# Designing a minibinder against YdeE

The target is YdeE from Gracilibacillus, a predicted transcriptional regulator containing an AraC-type DNA-binding domain.

Target sequence: MKKVKKDGFTAVGLIVKQDWEGLIREMPVKWDIFKNHVTEIENRKTNVMMDISLKQQHGIYTQFICAETDDHASVPNGMQMQKIPTHHYLHHLHHGSLVGIAETFGEMYQYGKDNGIELENMKIDIGYTIQGNETHHDLYIKITD

Starting binder: METTTIKVRGYEFEFDVKFSPEDVERARRILDLGFKAAEGDDDLDEDDLLLLPGLNPSSLFNFRVYRVRKVDEEQ

Computed backbone of the complex, before any changes:
Amino acid sequence: MKKVKKDGFTAVGLIVKQDWEGLIREMPVKWDIFKNHVTEIENRKTNVMMDISLKQQHGIYTQFICAETDDHASVPNGMQMQKIPTHHYLHHLHHGSLVGIAETFGEMYQYGKDNGIELENMKIDIGYTIQGNETHHDLYIKITD
Amino acid sequence: METTTIKVRGYEFEFDVKFSPEDVERARRILDLGFKAAEGDDDLDEDDLLLLPGLNPSSLFNFRVYRVRKVDEEQ
């Protein structure tokens, strides 16, 4: 696990803003939609997709299912563009099943506690593919500074 | 076709992949914790406290065709 500075970037995708019950209903639908339309984003910088936990407040999750683009990307109908600022993060490469990612994030938060690193709720999870058979995800948790 | 079915808190989740036994338990714990947190249940054990900060719905709901239904509403 390593502290890194991640430069600001632009991403295009779908927002899901829901409580837990809304998430379990909406996230599978939105991921399916995004996977079917991600190739319409012409200026993607990578072949992988990501989920950004932008905010978690009062039991409401704001998730951004997206792909990184340049600043001039066209925005397909129904999608939106977000700019993610430069921040410092705790970074770790998850190696394993997708179901194990939550435990890996938990371990990252524990590492922060053990090492005096104050971590926030904002998270970036990079590595999703259309096929869904990936075993490597780059995980980032925002450091307070 | 191999599937995994997980029942938790009156919901049935069907995944179009067979999870390992370890991943079945992980998924059940994640789902149960999400409902506990949403209901304001403060009966959290040590495993819940470890997992709660990393709770991320995309890891379960990203890629597979899921059937999510509330099984107790029909009775």

All structures and binding effects here come from computation, not measurement.

## L60I+F63A

Problem: Binder loop residues L60 and F63 touch target V99 and L98, respectively. With L60I+F63A, is predicted binding tightened or loosened?

Solution: Seemingly neither, so the starting design remains the incumbent, the best so far. I60 has no steady partner, while A63 meets target W31 and K35. The old contacts may be dispensable, or offset by the new.

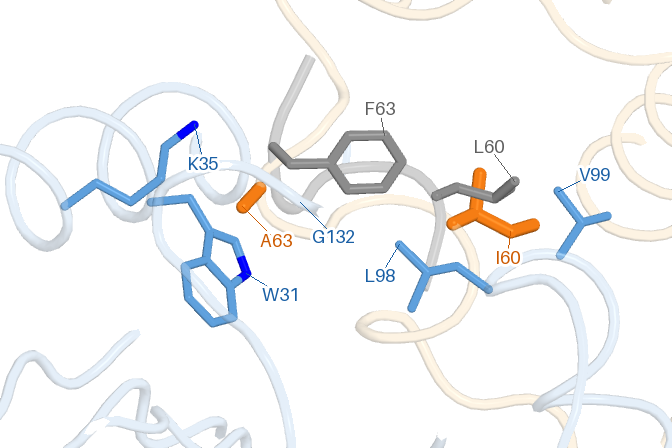
L60I+F63A near target W31, K35, L98 and V99, with old side chains gray, new ones orange and target residues blue. The close-ups each come from a single predicted structure, whose polar contacts are dashed; only those that persist from model to model count as bonds in the text.

## E14V

Problem: E14, in the binder's second strand, has no steady target contact. Does predicted binding survive E14V intact?

Solution: Yes, and it improves, making this variant the incumbent. V14 also stays clear of the target, and binder Y11 loses its hydrogen bond to target E21. Contacts don't explain the gain, though valine's preference for strands may steady the fold.

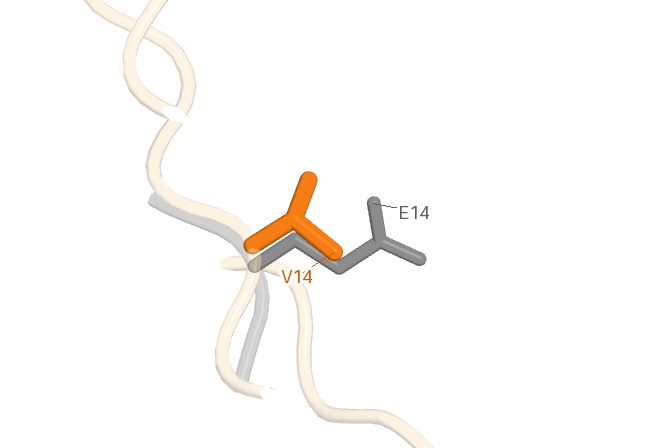
E14V, with no target residue close enough to draw.

## V65L

Problem: Binder loop residue V65 has no lasting target partner. How's binding affected by V65L?

Solution: It isn't, really, in the prediction, and the incumbent stays. L65 finds no partner either, although binder N62 gains a backbone hydrogen bond to target K35.

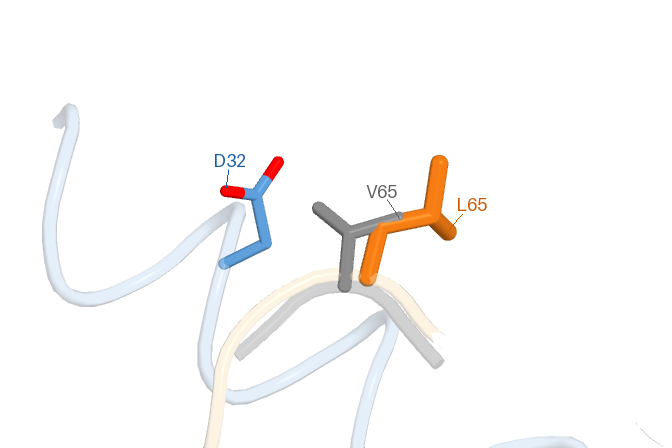
V65L near target D32.

## F63S

Problem: The ring of binder F63 rests against target L98. Does F63S reduce the binder's hold?

Solution: No, the modelled hold is about the same, and F63 stays. S63 touches target W31 and D32 and hydrogen-bonds to K35. As with alanine, the ring appears optional.

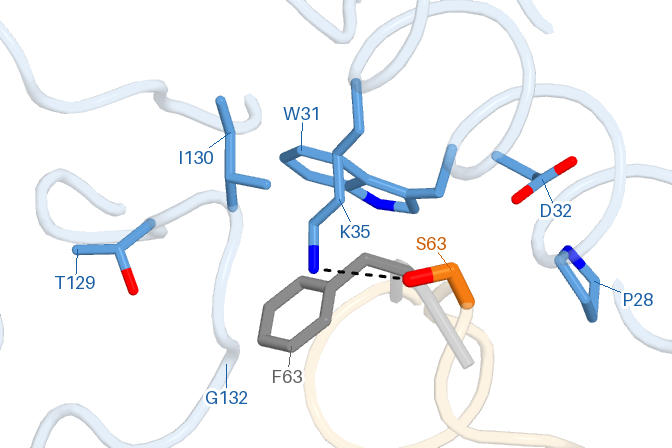
F63S near target W31, D32 and K35.

## S58Y+S59W

Problem: In the binder's loop, S58 hydrogen-bonds to target W31 and D51, and S59 touches target I101. With S58Y+S59W, does binding tighten or loosen?

Solution: It loosens, by the look of the model, so both serines stay. Y58 touches target M27, D51 and Q63 without serine's hydrogen bonds, and W59 meets I101, A102 and F105. Binder N56 loses target F105 and D125, suggesting crowding, though neither substitution can be blamed alone.

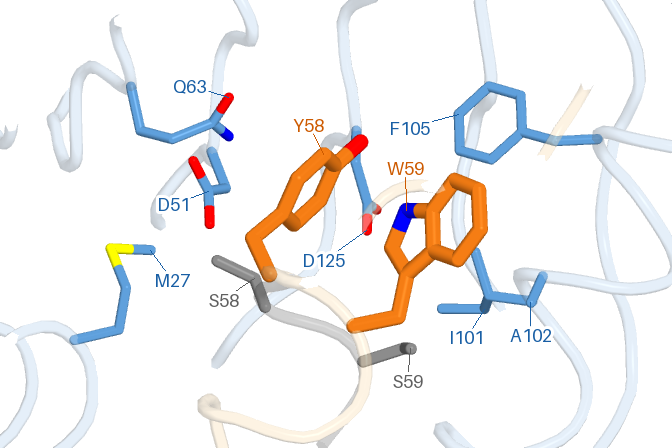
S58Y+S59W near target M27, D51, I101 and F105.

## L51D

Problem: L51, in the binder's second helix, lies against target A102 and E103. Does binding survive L51D intact?

Solution: Yes, essentially intact in the prediction, and the incumbent stands. D51 leaves the target, but binder P53 gains a backbone hydrogen bond to target K123, and binder R67 a salt bridge to target E21. These may compensate.

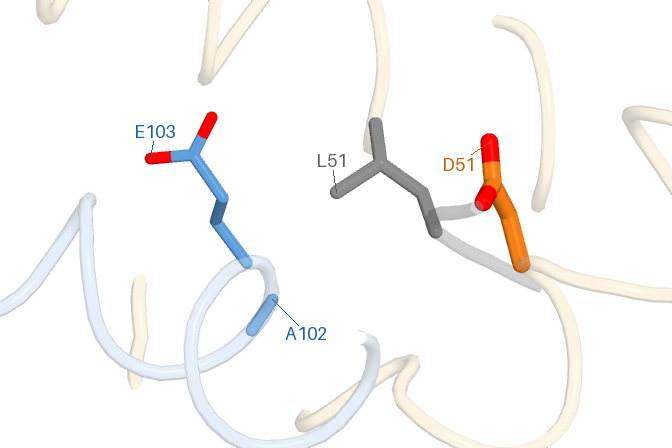
L51D near target A102 and E103.

## L55I

Problem: Binder loop residue L55 only grazes target W20, Y61, A102 and K123. How's predicted binding affected by L55I?

Solution: Positively, and the substitution joins the incumbent. I55 settles against target W20, binder L50 reaches target Q110, and binder P53 forms a backbone hydrogen bond to target K123. Branching nearer the backbone probably fits the indole better and steadies the loop.

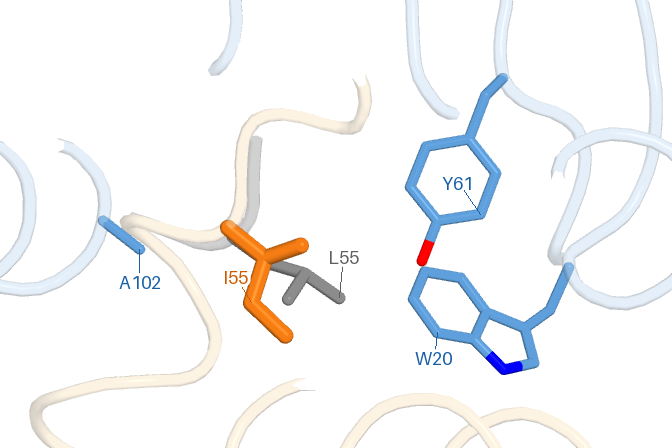
L55I near target W20, Y61 and A102.

## F35L

Problem: F35, in the binder's first helix, contacts target W20 and I24. Does F35L weaken the hold?

Solution: Yes, the predicted hold is greatly reduced, so F35 stays. L35 touches the same residues, so the partners alone don't explain it. A broad aromatic face may cover this hydrophobic patch better, or support the binder's core.

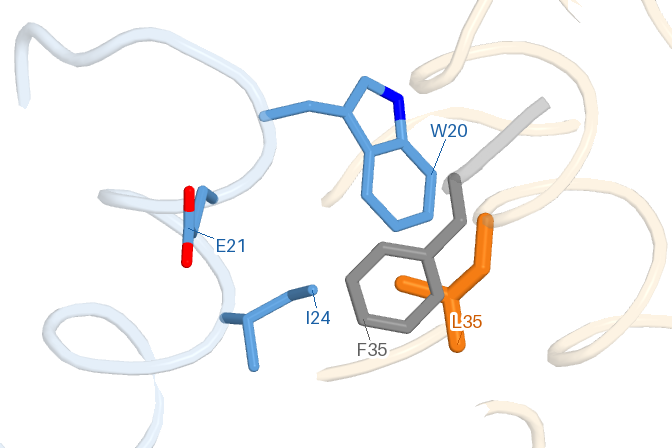
F35L near target W20, E21 and I24.

## G54W

Problem: G54, in the binder's second helix, brushes target A102, F105, G106, Y109 and K123. With G54W, is binding tightened or loosened?

Solution: Loosened, going by the model, and glycine stays. W54 reaches target A102, E103 and G106, but binder L50 and L51 lose their target contacts. The side chain probably wedges the helices apart.

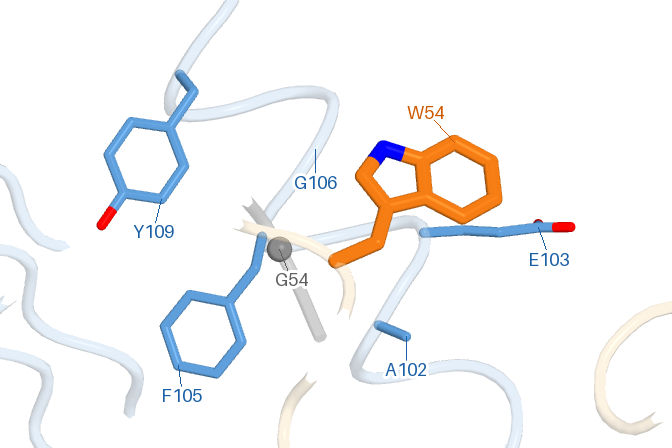
G54W near target A102, E103 and G106.

## G34K+F61V

Problem: Binder G34, in the first helix, skims target W20, while loop residue F61 spans target W20, I24, M27 and P28. Does predicted binding survive G34K+F61V intact?

Solution: No, it weakens sharply, and neither is kept. K34 touches target W20 and hydrogen-bonds to Y61, but V61 has no steady contact. Lost hydrophobic coverage is a plausible cause, though lysine may contribute.

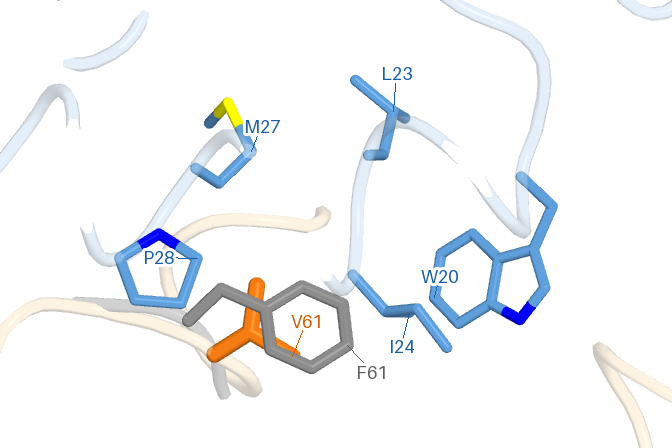
F61V near target W20, I24, M27 and P28.

## G54V

Problem: Binder G54 sits close to the target helix bearing A102 and G106. How's predicted binding affected by G54V?

Solution: Very negatively, so the incumbent stands. V54 makes no steady contact, and binder L50 and L51 again disengage. Together with tryptophan, this suggests a need for glycine's small size or backbone freedom.

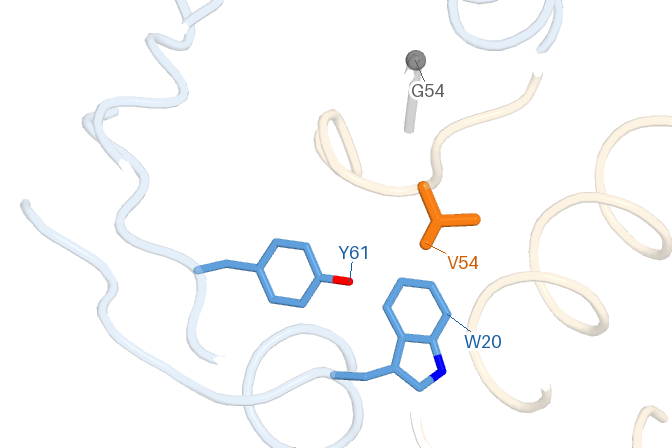
G54V near target W20 and Y61, with the old binder laid onto the new pose.

## S59E

Problem: Binder S59 nestles against target I101. Does S59E loosen the binder's grip?

Solution: Yes, the computed grip is far weaker, and serine stays. E59 touches target I101 and F105 but brings negative charge near target D51 and D125, and binder N56 loses its hydrogen bond to D125. Repulsion is the likely cost.

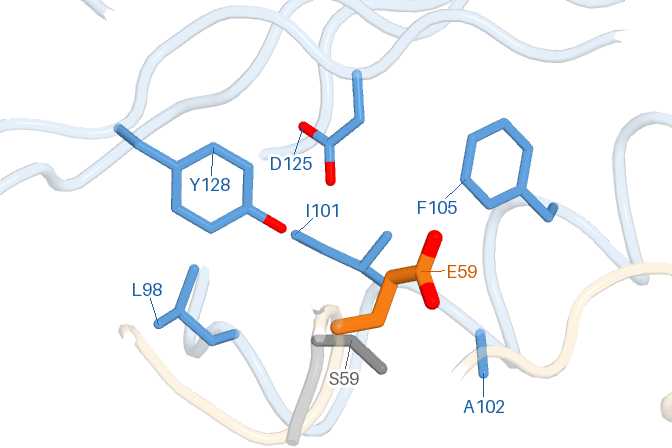
S59E near target I101, F105 and D125.

## L51I

Problem: Binder L51 contacts target A102 and E103. With L51I, does predicted binding tighten or loosen?

Solution: It loosens, and leucine stays. I51 keeps only E103, and binder L50 loses target Q110. Since aspartate was tolerated in an earlier incumbent, isoleucine's branched shape is a likelier cause than the missing A102 contact.

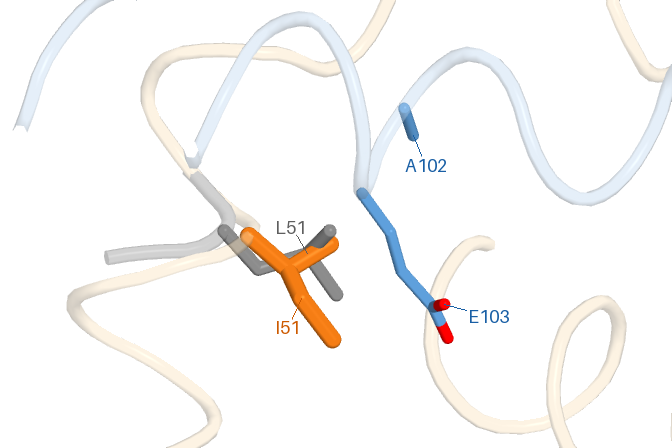
L51I near target A102 and E103.

## A27P+A38Y

Problem: In the binder's first helix, A27 grazes target V99 and A38 touches target W20. Does binding survive A27P+A38Y intact?

Solution: No, predicted binding falls steeply, and both alanines stay. P27 meets V99 and Y38 meets W20, but the binder shifts and its D23 loses target S97 and V99. Proline may distort the helix, tyrosine may crowd W20, or both.

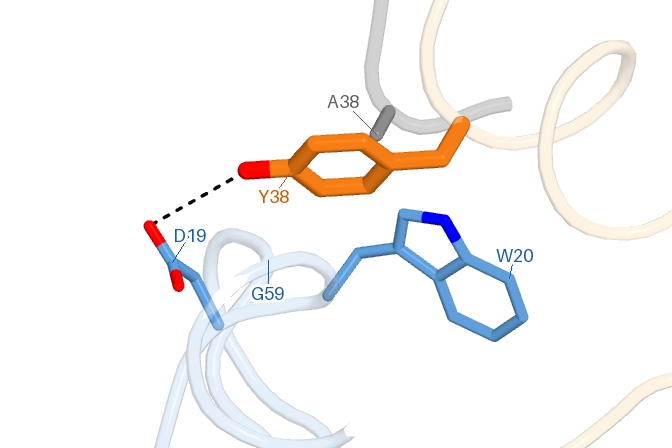
A38Y near target D19, W20 and G59.

## F35L+L51E

Problem: Binder F35 covers target W20 and I24, while binder L51 meets target A102 and E103. How's predicted binding affected by F35L+L51E?

Solution: Very negatively, leaving the incumbent in place. L35 keeps only W20, and E51 has no steady partner. F35L alone was already very costly, so glutamate's share is unclear.

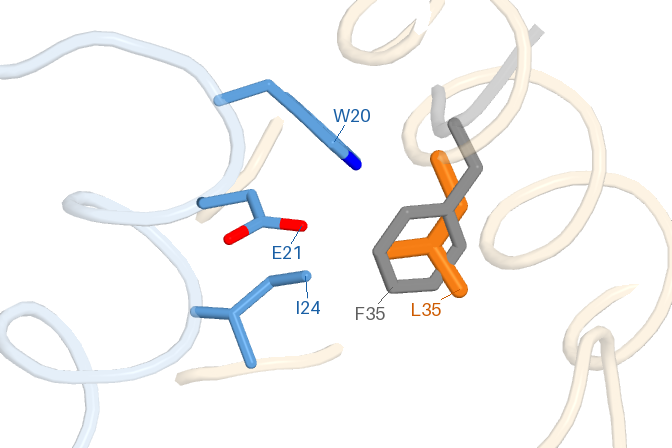
F35L near target W20, E21 and I24.

## R26Q

Problem: R26, in the binder's first helix, touches target V99 and forms a salt bridge with target E103. Does R26Q reduce the hold?

Solution: No, the expected hold hardly changes, and arginine stays. Q26 retains V99 without the salt bridge, which may be worth little because water competes for surface charges.

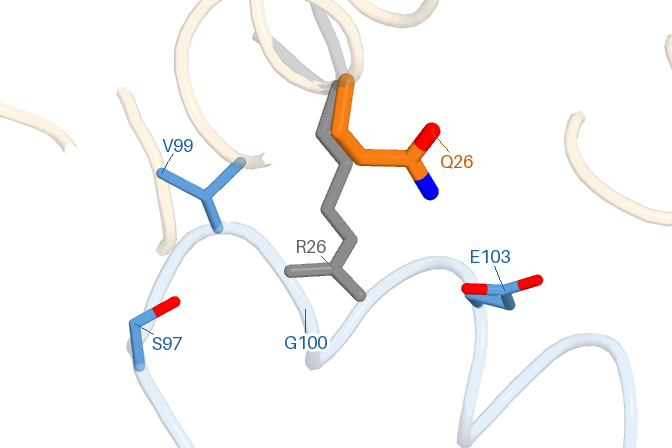
R26Q near target V99 and E103.

## P53E+N56Q

Problem: Binder P53, in the second helix, touches target Y109, and its backbone hydrogen-bonds to target K123. Binder loop residue N56 touches target F105 and hydrogen-bonds to D125. With P53E+N56Q, is binding tightened or loosened?

Solution: Tightened, by the look of the model, and this variant becomes the incumbent. E53 preserves proline's contacts. Q56 lies against target D51, I101, F105 and D125 and hydrogen-bonds to target S53 and Q63. Its longer reach may help, but neither substitution is tested alone.

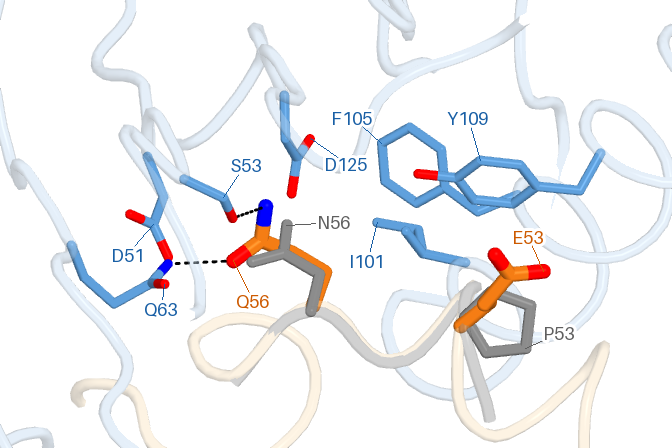
P53E+N56Q near target S53, Q63, F105 and Y109.

## S58H

Problem: Binder S58 hydrogen-bonds to target W31 and D51 and touches Y128. Does predicted binding survive S58H intact?

Solution: No, it weakens greatly, so serine stays. H58 hydrogen-bonds to target D51 and Y128 but loses W31, and binder Q56 loses its bond to target Q63. Like tyrosine earlier, the ring probably overfills a small polar site.

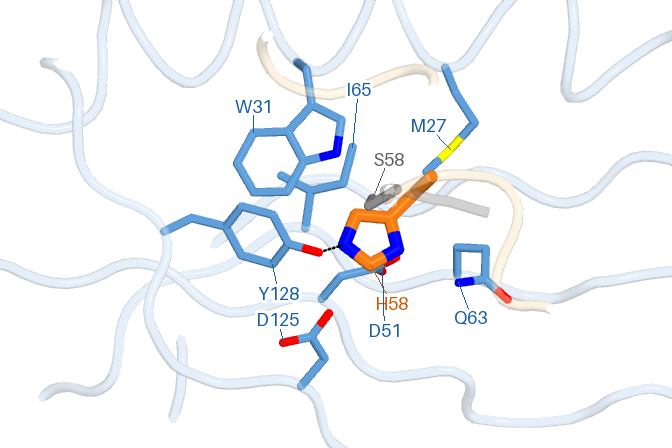
S58H near target W31, D51, Q63 and Y128.

## F61V

Problem: Binder F61 now spreads across target W20, L23, I24, M27 and P28. How's predicted binding affected by F61V alone?

Solution: Negatively, and the incumbent stands. V61 reaches only I24, apparently too short to cover this hydrophobic surface.

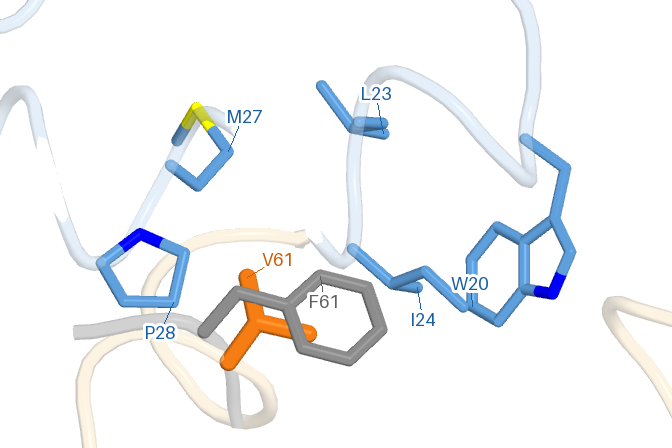
F61V near target W20, L23, I24, M27 and P28.

## What the target wants

The best design carries E14V+P53E+L55I+N56Q. It is predicted to bind far better than the start, with a confidently modelled interface.

Final binder: METTTIKVRGYEFVFDVKFSPEDVERARRILDLGFKAAEGDDDLDEDDLLLLEGIQPSSLFNFRVYRVRKVDEEQ

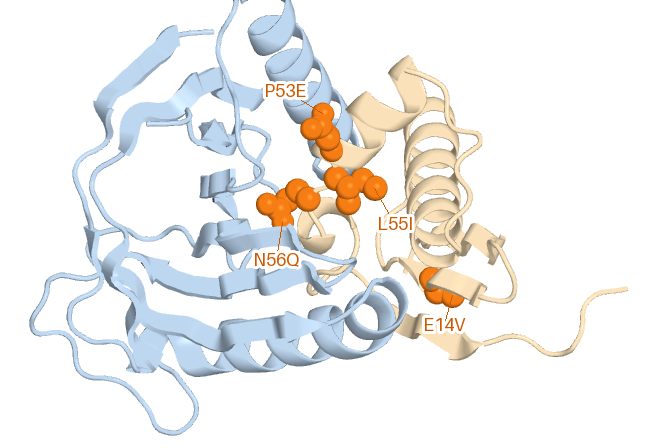
The final complex, with the target pale blue, the binder pale orange and side chains differing from the start as orange spheres.

The predictions favor hydrophobic cover around target W20 and I24, with phenylalanine at binder positions 35 and 61 and isoleucine at 55. Near target D51 and D125, they favor small, uncharged serines at binder 58 and 59, and Q56 when paired with E53. Against the target helix bearing A102, they favor binder G54, and leucine over isoleucine at 51. Away from the interface, valine suits binder strand position 14.

Binder positions 26, 60, 63 and 65 tolerate the substitutions tried. The predictions argue against shrinking binder F35 or F61, enlarging G54 or S58, placing negative charge at 59, or introducing A27P+A38Y into the first helix.